# A minibinder on the aromatic face of a peptidoglycan-binding protein

We start with a helical minibinder of 93 residues, resting against a patch of tryptophans and tyrosines on its target, a peptidoglycan-binding protein from Actinomycetes. Every structure and every change in binding here is a prediction, not a measurement.

Target sequence: MRTTILSRTLLSATTVVALAAGSLAAAGTGFAAPSAARPAATTEAVTPQAVNNLGLNATEAKKVQHWLKTYWGYTGAIDGRLGTNSWKAFQRCLKKYWGYTGPIDGIVGKGTVQGLQRLLKAYWGYTGGIDGIAGSGTRAAFKHFANGR

Starting binder: QDFDSSDPAERRRRIFLEFVFSNPEMKKRNKSPEDVRRFLRDAIENGDESKARVFASILRRNGVDGPDEMIELMAAFGFDDEAIDRFLRAVFQ

In silico complex, binder last:
Amino acid sequence: MRTTILSRTLLSATTVVALAAGSLAAAGTGFAAPSAARPAATTEAVTPQAVNNLGLNATEAKKVQHWLKTYWGYTGAIDGRLGTNSWKAFQRCLKKYWGYTGPIDGIVGKGTVQGLQRLLKAYWGYTGGIDGIAGSGTRAAFKHFANGR
Amino acid sequence: QDFDSSDPAERRRRIFLEFVFSNPEMKKRNKSPEDVRRFLRDAIENGDESKARVFASILRRNGVDGPDEMIELMAAFGFDDEAIDRFLRAVFQ
Repeated sequence: MRTTILSRTLLSATTVVALAAGSLAAAGTGFAAPSAARPAATTEAVTPQAVNNLGLNATEAKKVQHWLKTYWGYTGAIDGRLGTNSWKAFQRCLKKYWGYTGPIDGIVGKGTVQGLQRLLKAYWGYTGGIDGIAGSGTRAAFKHFANGR
Repeated sequence: QDFDSSDPAERRRRIFLEFVFSNPEMKKRNKSPEDVRRFLRDAIENGDESKARVFASILRRNGVDGPDEMIELMAAFGFDDEAIDRFLRAVFQ
């Protein structure tokens, strides 16, 4: 039996906002908005959030995104770029199982990193403190986690 | 590794950690956190069907008896899809 509940939730959460919206200003922050050339809208609703791979390369980040899509409600592309929607999905896991108490906002702040550090310490070789600072030990364990996907 | 149980975030984390790392049935078989990790690796990643059934028995006696909850727990640790599927086949067939 597969993970039917997560799959149905994912389907329900597909941004029933409906269709590919019109254009978004994509590249070029500060552009005065040529509006038309966007491909079918990717549904990244939050434009200012930077991609934060925490040291993963694109291949490693894609493995994490597959896991996020399968179990944690990620609906975006498997593109190797852990943006806001990737981190919202990760926060759902961290909130349920790893002690994250903050909002599902996609912001990689201290609480999110502490939740990640608890997961990495439990099974993926992180030996440092739960300090919310994504230093070299955290990033190395995160690579280990990603490559175990 | 002692956690203060008055903090709500620590209670949630503690419940999960107690389920896997501090649960009496797990500790009976596994004397250290490293032993727990090796047991989980064997039961879930390495396809040891005997250990998979032992782990599933412990999960069921502790209220985790449906496949969806078992899947979600294993996913929360980061086990991959093939490992989880193999575990379920051993436990539910």

The binder's fifth helix lies across the middle of the site, where Ile71 through Phe77 meet the target's Trp67, Tyr71, Trp72, Tyr97, Trp98, Tyr123 and Trp124. On one side, the first helix reaches target Trp98 and Ala122, and the third leans on Tyr123. On the other, a binder loop meets target Arg149, and Asp81 of the sixth helix hydrogen bonds to target His66 and Tyr71. Each candidate is made from the best design so far and compared with it.

## The central helix and its neighbours

We begin with Glu72Ala. The binder's glutamate lies against target Trp72, Lys96 and Tyr97, with a salt bridge to the lysine and a hydrogen bond to the tyrosine. The replacement is predicted to be severely damaging, and no reliable bound arrangement emerges. Alanine can make neither polar interaction, which probably explains the loss.

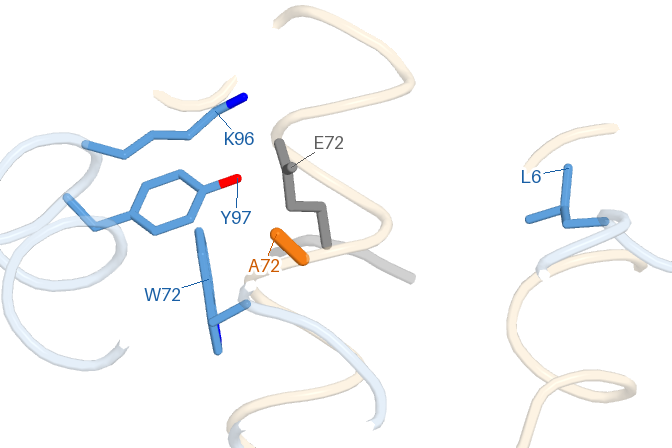
Glu72Ala, with the old side chain in gray, the new one in orange, and target residues including Trp72, Lys96 and Tyr97 in blue. These views use one predicted model apiece and draw its polar contacts as dashes; the text counts only contacts that most of the models share.

Next comes Arg12Asn/Arg13Trp/Arg37Ile. Arg12 and Arg13, on the first helix, have no lasting contact with the target. Arg37, on the third, hydrogen bonds to the backbone of target Lys121 and Ala122 and rests on Tyr123. Together the replacements are predicted to be highly damaging, leaving the binder's placement uncertain. Isoleucine's side chain cannot supply those hydrogen bonds, but we cannot separate its effect from the others.

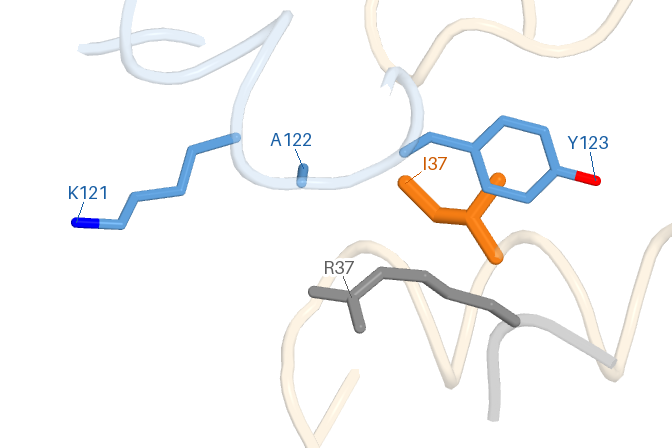
Arg37Ile beside target Lys121, Ala122 and Tyr123.

Arg37Phe changes only that arginine, offering target Tyr123 an aromatic neighbour. This is predicted to be very damaging, with no convincing complex. A ring apparently cannot make up for the lost bonds to the target backbone in this setting.

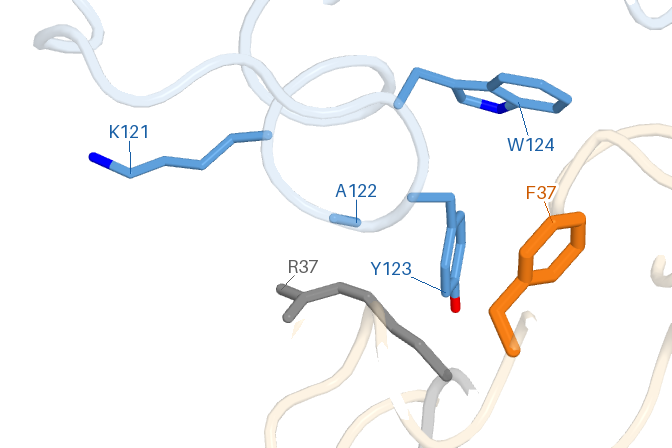
Arg37Phe with target Lys121, Ala122, Tyr123 and Trp124.

Now take Ala9Val, at a first-helix position with no regular target partner. It is predicted to be damaging. Val9 reaches target Trp98 and the binder shifts: Pro8 meets target Tyr97 and Arg12 meets Trp98, while Phe21 leaves target Ala122. The shift may cost more than the added contacts repay.

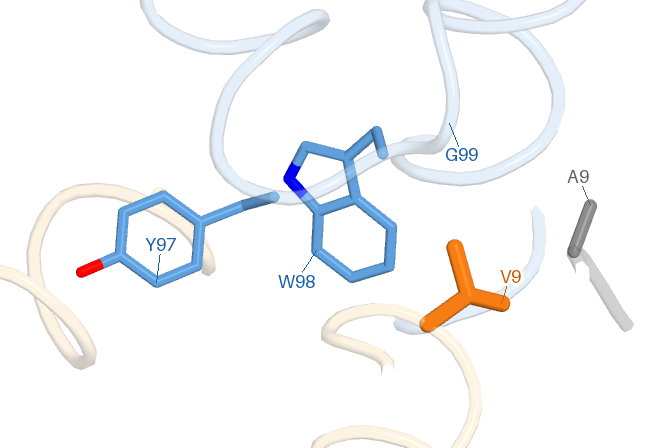
Ala9Val near target Tyr97, Trp98 and Gly99.

Arg37Phe/Ala76Gly/Asp80Gly combines the ring at 37 with changes in the central helix and its loop. Ala76 sits against target Trp72 and Tyr97, its backbone hydrogen bonded to Trp98, and Asp80 touches target Arg149. The combination is predicted to be severely damaging, and the binder finds no dependable position. Glycine may loosen the helix, although Arg37Phe alone already gives a large loss.

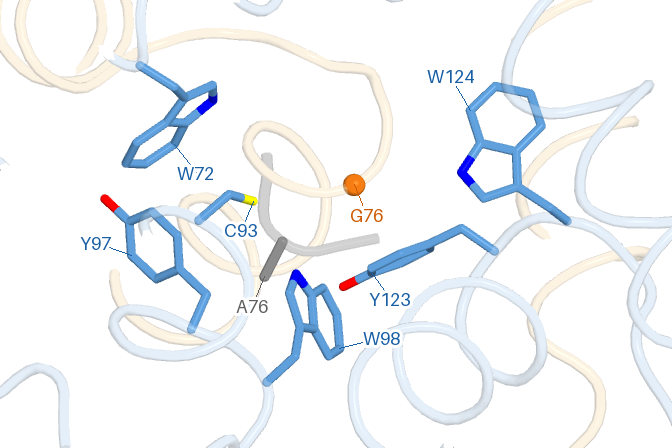
Ala76Gly among target residues including Trp72, Tyr97 and Trp98.

## Charged residues in and around the site

What about Arg41Ala? This third-helix arginine only grazes target Tyr123. Removing it is predicted to be highly damaging, with no clear docking. So faint a contact does not explain the result; perhaps the arginine supports the binder's own fold.

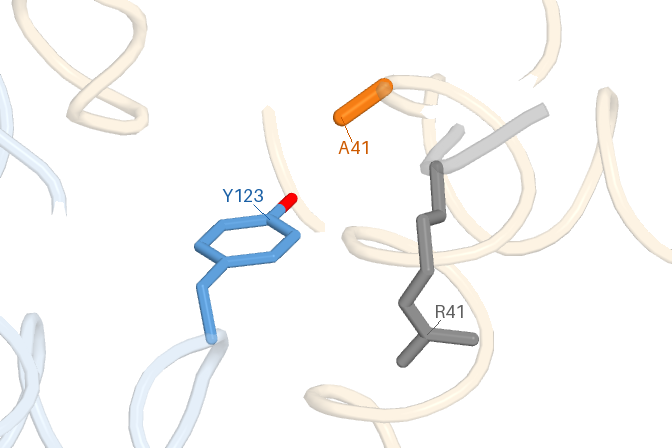
Arg41Ala next to target Tyr123.

Arg12Glu reverses a first-helix charge that has no steady target partner in the starting design. The prediction is that this is very damaging, and the complex becomes uncertain. The contacts offer no explanation, though an acid here might upset the balance of charges along the binder's helix.

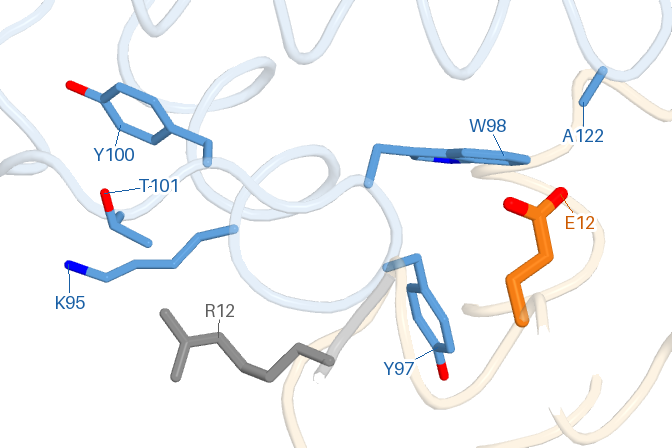
Arg12Glu with target residues including Lys95, Tyr97 and Trp98.

With Glu72Arg, we reverse the charge that pairs with target Lys96 and hydrogen bonds to Tyr97. It is predicted to be severely damaging, with no trustworthy placement. Arginine keeps a long side chain but brings a positive charge toward the lysine. Alongside the alanine result, this suggests that the acidic group is what matters.

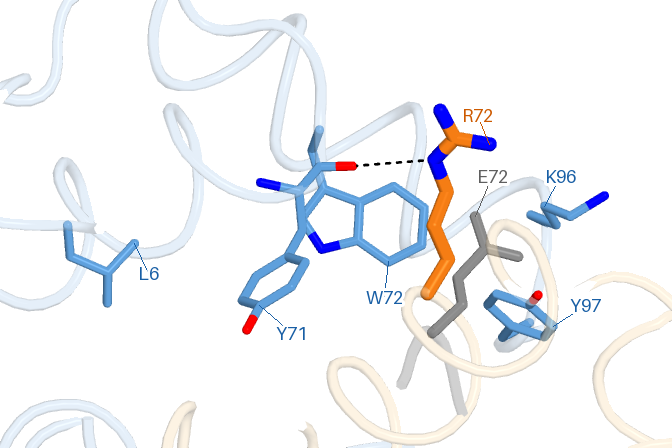
Glu72Arg facing target Tyr71, Trp72, Lys96 and Tyr97.

## The flank around target Tyr123

Consider Phe16Met/Arg37Phe/Asp68Glu. Neither Phe16, on the first helix, nor Asp68, on the fifth, consistently touches the target, while Arg37 holds the target backbone beside Tyr123. This candidate is predicted to be highly damaging and yields no reliable complex. Whatever the two conservative replacements do individually, they do not rescue Arg37Phe.

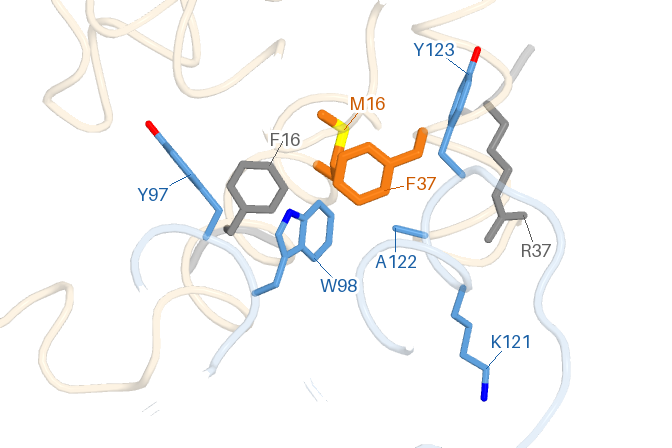
Arg37Phe and Phe16Met with target Tyr97, Trp98, Lys121, Ala122 and Tyr123.

Glu45Arg alters a third-helix residue that brushes target Tyr123 and Trp124. It is predicted to be very damaging, and where the binder sits is unclear. Those light contacts do not account for so large an effect. The starting design remains the best design so far.

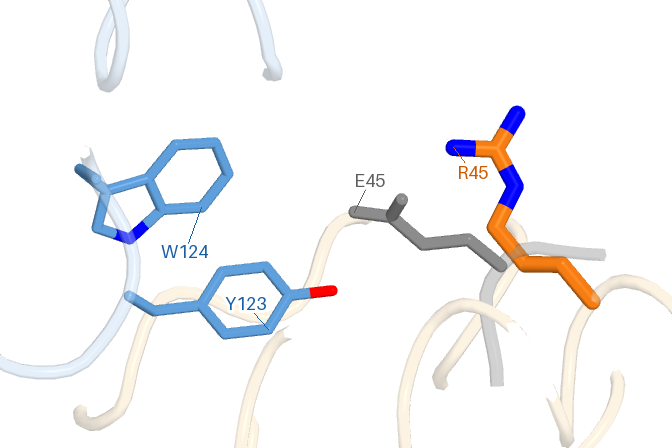
Glu45Arg near target Tyr123 and Trp124.

Arg37Phe/Glu45Arg/Leu73Tyr joins both third-helix replacements near target Tyr123 with one in the central helix, where Leu73 lies against target Tyr97. The combination is predicted to be advantageous, and we carry all three forward as the best design so far.

The binder settles differently. Phe37 rests on target Tyr123 and Trp124, Tyr73 keeps the contact with Tyr97, and Arg45 has no stable target partner. Binder Arg12 now reaches target Trp98, while binder Phe16 and Glu34 gather around Tyr123. In exchange, Phe21, Phe79 and Asp80 give up their packing against target Ala122, Tyr123 and Arg149, respectively.

Notice that two of these replacements are each very damaging alone. The new seating may let the ring at 37 become useful, but Leu73Tyr has not been tested by itself, so the credit belongs to the combination.

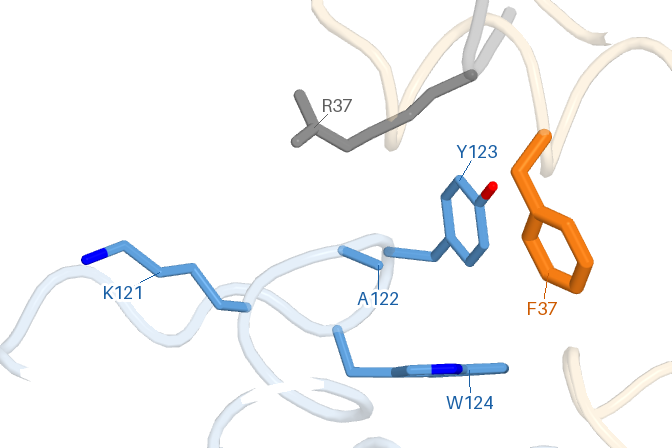
Arg37Phe alongside target Lys121, Ala122, Tyr123 and Trp124.

## Polar contacts and the loop

From this new design we make Asp80Gly. The loop aspartate now only skims target Gly148 and Arg149. Its replacement is predicted to be tolerated, with essentially no change, and is not kept. Gly80 lightly touches target Tyr71 and Arg149. Binder Arg41 gains a hydrogen bond to the backbone of target Gly148, while Phe79 loses its backbone bond to target Arg149. These changes may roughly cancel.

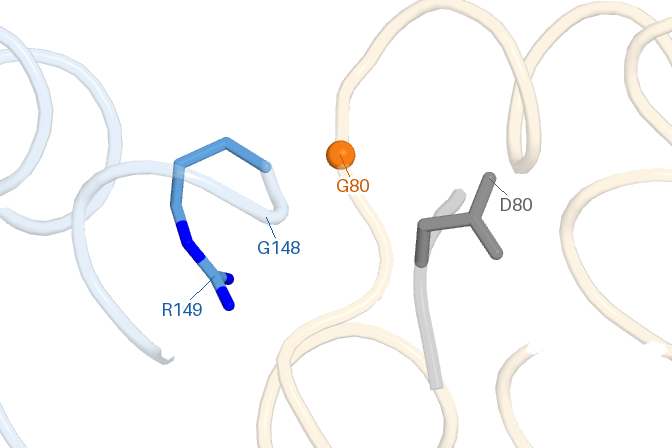
Asp80Gly beside target Gly148 and Arg149.

Arg12Thr shortens a residue that now hydrogen bonds to the backbone of target Tyr97 and lies against Trp98. This is predicted to be highly damaging. Yet threonine keeps both interactions, and binder Ala9 and Asp81 add packing against target Trp98 and Tyr71, respectively. The contacts alone do not explain the loss. Arginine's reach, or its positive charge beside a tryptophan ring, may supply something threonine cannot.

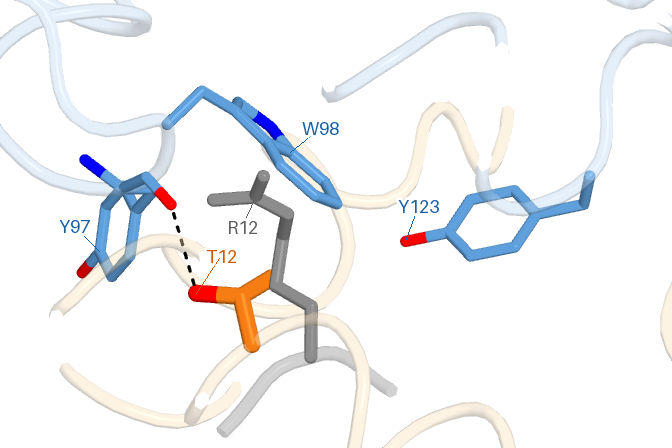
Arg12Thr with target Tyr97, Trp98 and Tyr123.

Glu72Lys returns us to the glutamate, still paired with target Lys96 and bonded to Tyr97. The replacement is predicted to be severely damaging, with no credible bound arrangement. As with alanine and arginine, the likely cause is loss of the acid, perhaps compounded here by repulsion between lysines.

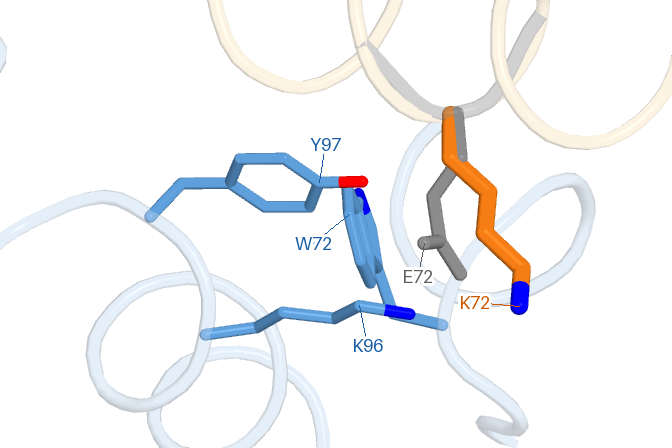
Glu72Lys facing target Trp72, Lys96 and Tyr97.

Arg12Lys/Ala75Ser/Asp81Asn makes three chemically modest changes. Arg12 engages target Tyr97 and Trp98. Ala75 nestles against target Tyr71 and Trp72, with a backbone hydrogen bond to Trp67, and Asp81 hydrogen bonds to target His66 and Tyr71. The set is predicted to be very damaging, and the binder cannot be placed with confidence. A different basic group, a hydroxyl among rings or a neutralized acid could each contribute.

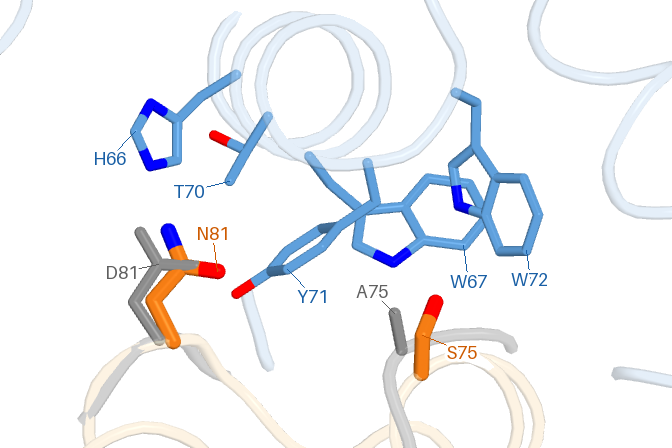
Ala75Ser and Asp81Asn with target His66, Trp67, Thr70, Tyr71 and Trp72.

In the loop, Phe79Ser replaces a residue whose backbone hydrogen bonds to target Arg149. It is predicted to be highly damaging, leaving no well-defined complex. Serine has the same backbone, so that bond is no ready explanation. The ring may instead brace the loop against the rest of the binder.

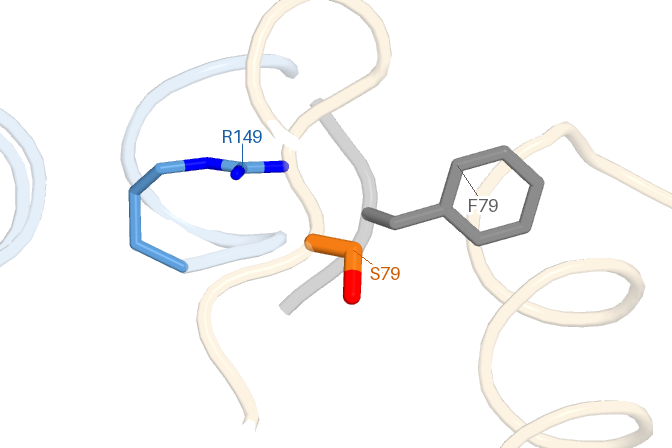
Phe79Ser next to target Arg149.

## The central helix beside target Trp98

Now consider Phe77Leu. The phenylalanine touches target Trp98 and Tyr123, and its backbone hydrogen bonds to Trp124. This replacement is predicted to be strongly advantageous, and it joins the best design so far. Leucine keeps the same partners and the same backbone bond, so no new contact explains the gain. Possibly a smaller, more adaptable hydrophobic side chain fits between the target's rings with less strain.

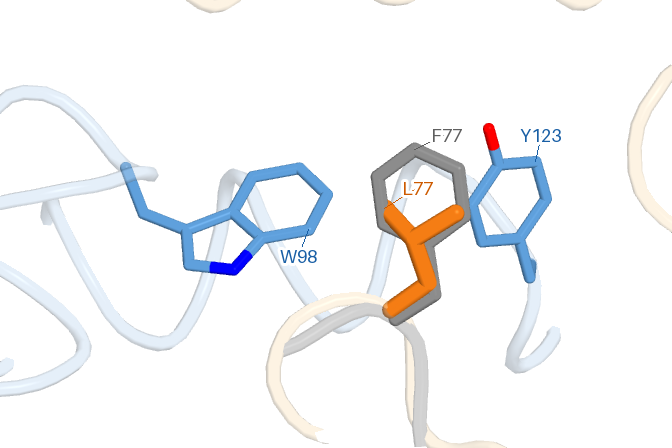
Phe77Leu with target Trp98 and Tyr123.

Next door, Ala76Gly removes the methyl group from a residue lying against target Trp72 and Tyr97, its backbone bonded to Trp98. The change is predicted to be severely damaging, with no secure placement. This time the glycine is tested alone, and it probably both leaves a gap among the rings and weakens the helix.

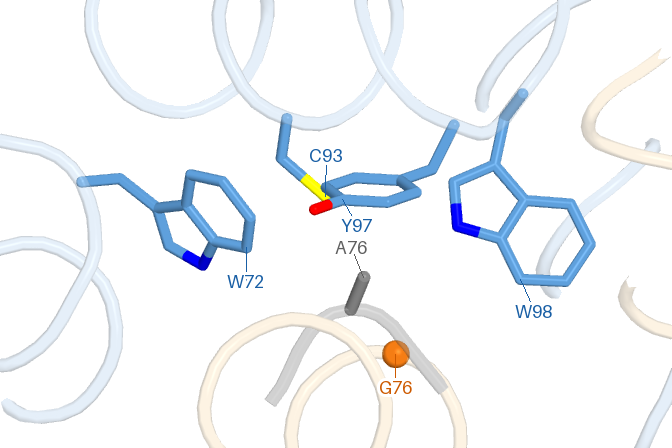
Ala76Gly amid target Trp72, Cys93, Tyr97 and Trp98.

## The interface as a whole

The best design overall carries Arg37Phe/Glu45Arg/Leu73Tyr/Phe77Leu. Its predicted binding is far better than that of the starting design, and its interface is modelled with confidence.

Final binder: QDFDSSDPAERRRRIFLEFVFSNPEMKKRNKSPEDVFRFLRDAIRNGDESKARVFASILRRNGVDGPDEMIEYMAALGFDDEAIDRFLRAVFQ

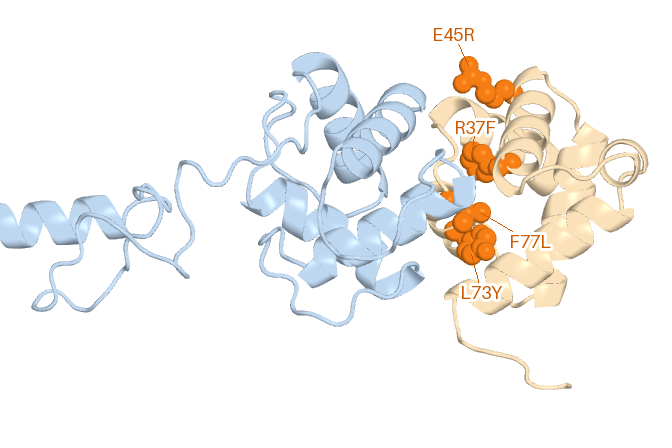
The whole final complex, with the target in pale blue, the binder in pale orange, and side chains that differ from the start as orange spheres.

So what does this target want? The predictions favor a helix laid across its aromatic face, with glutamate at binder position 72 for target Lys96 and Tyr97, alanine at 76 against Trp72 and Tyr97, and leucine over phenylalanine at 77 beside Trp98 and Tyr123. The backbone of this helix and its loop hydrogen bonds to the target's tryptophans and Arg149, so residues that may hold that shape, such as Phe79, are worth keeping. Binder Ala75 and Asp81 also take part, though their separate importance is untested.

On the flank, the predictions favor arginine at binder position 12 beside target Trp98, and Phe37 against Tyr123 and Trp124 when it comes with Arg45 and Tyr73. Position 80 can spare its side chain. They argue against removing or reversing the charge at 72, placing glycine at 76 or serine at 79, and assuming that a residue with little target contact, such as Arg41, is free to change.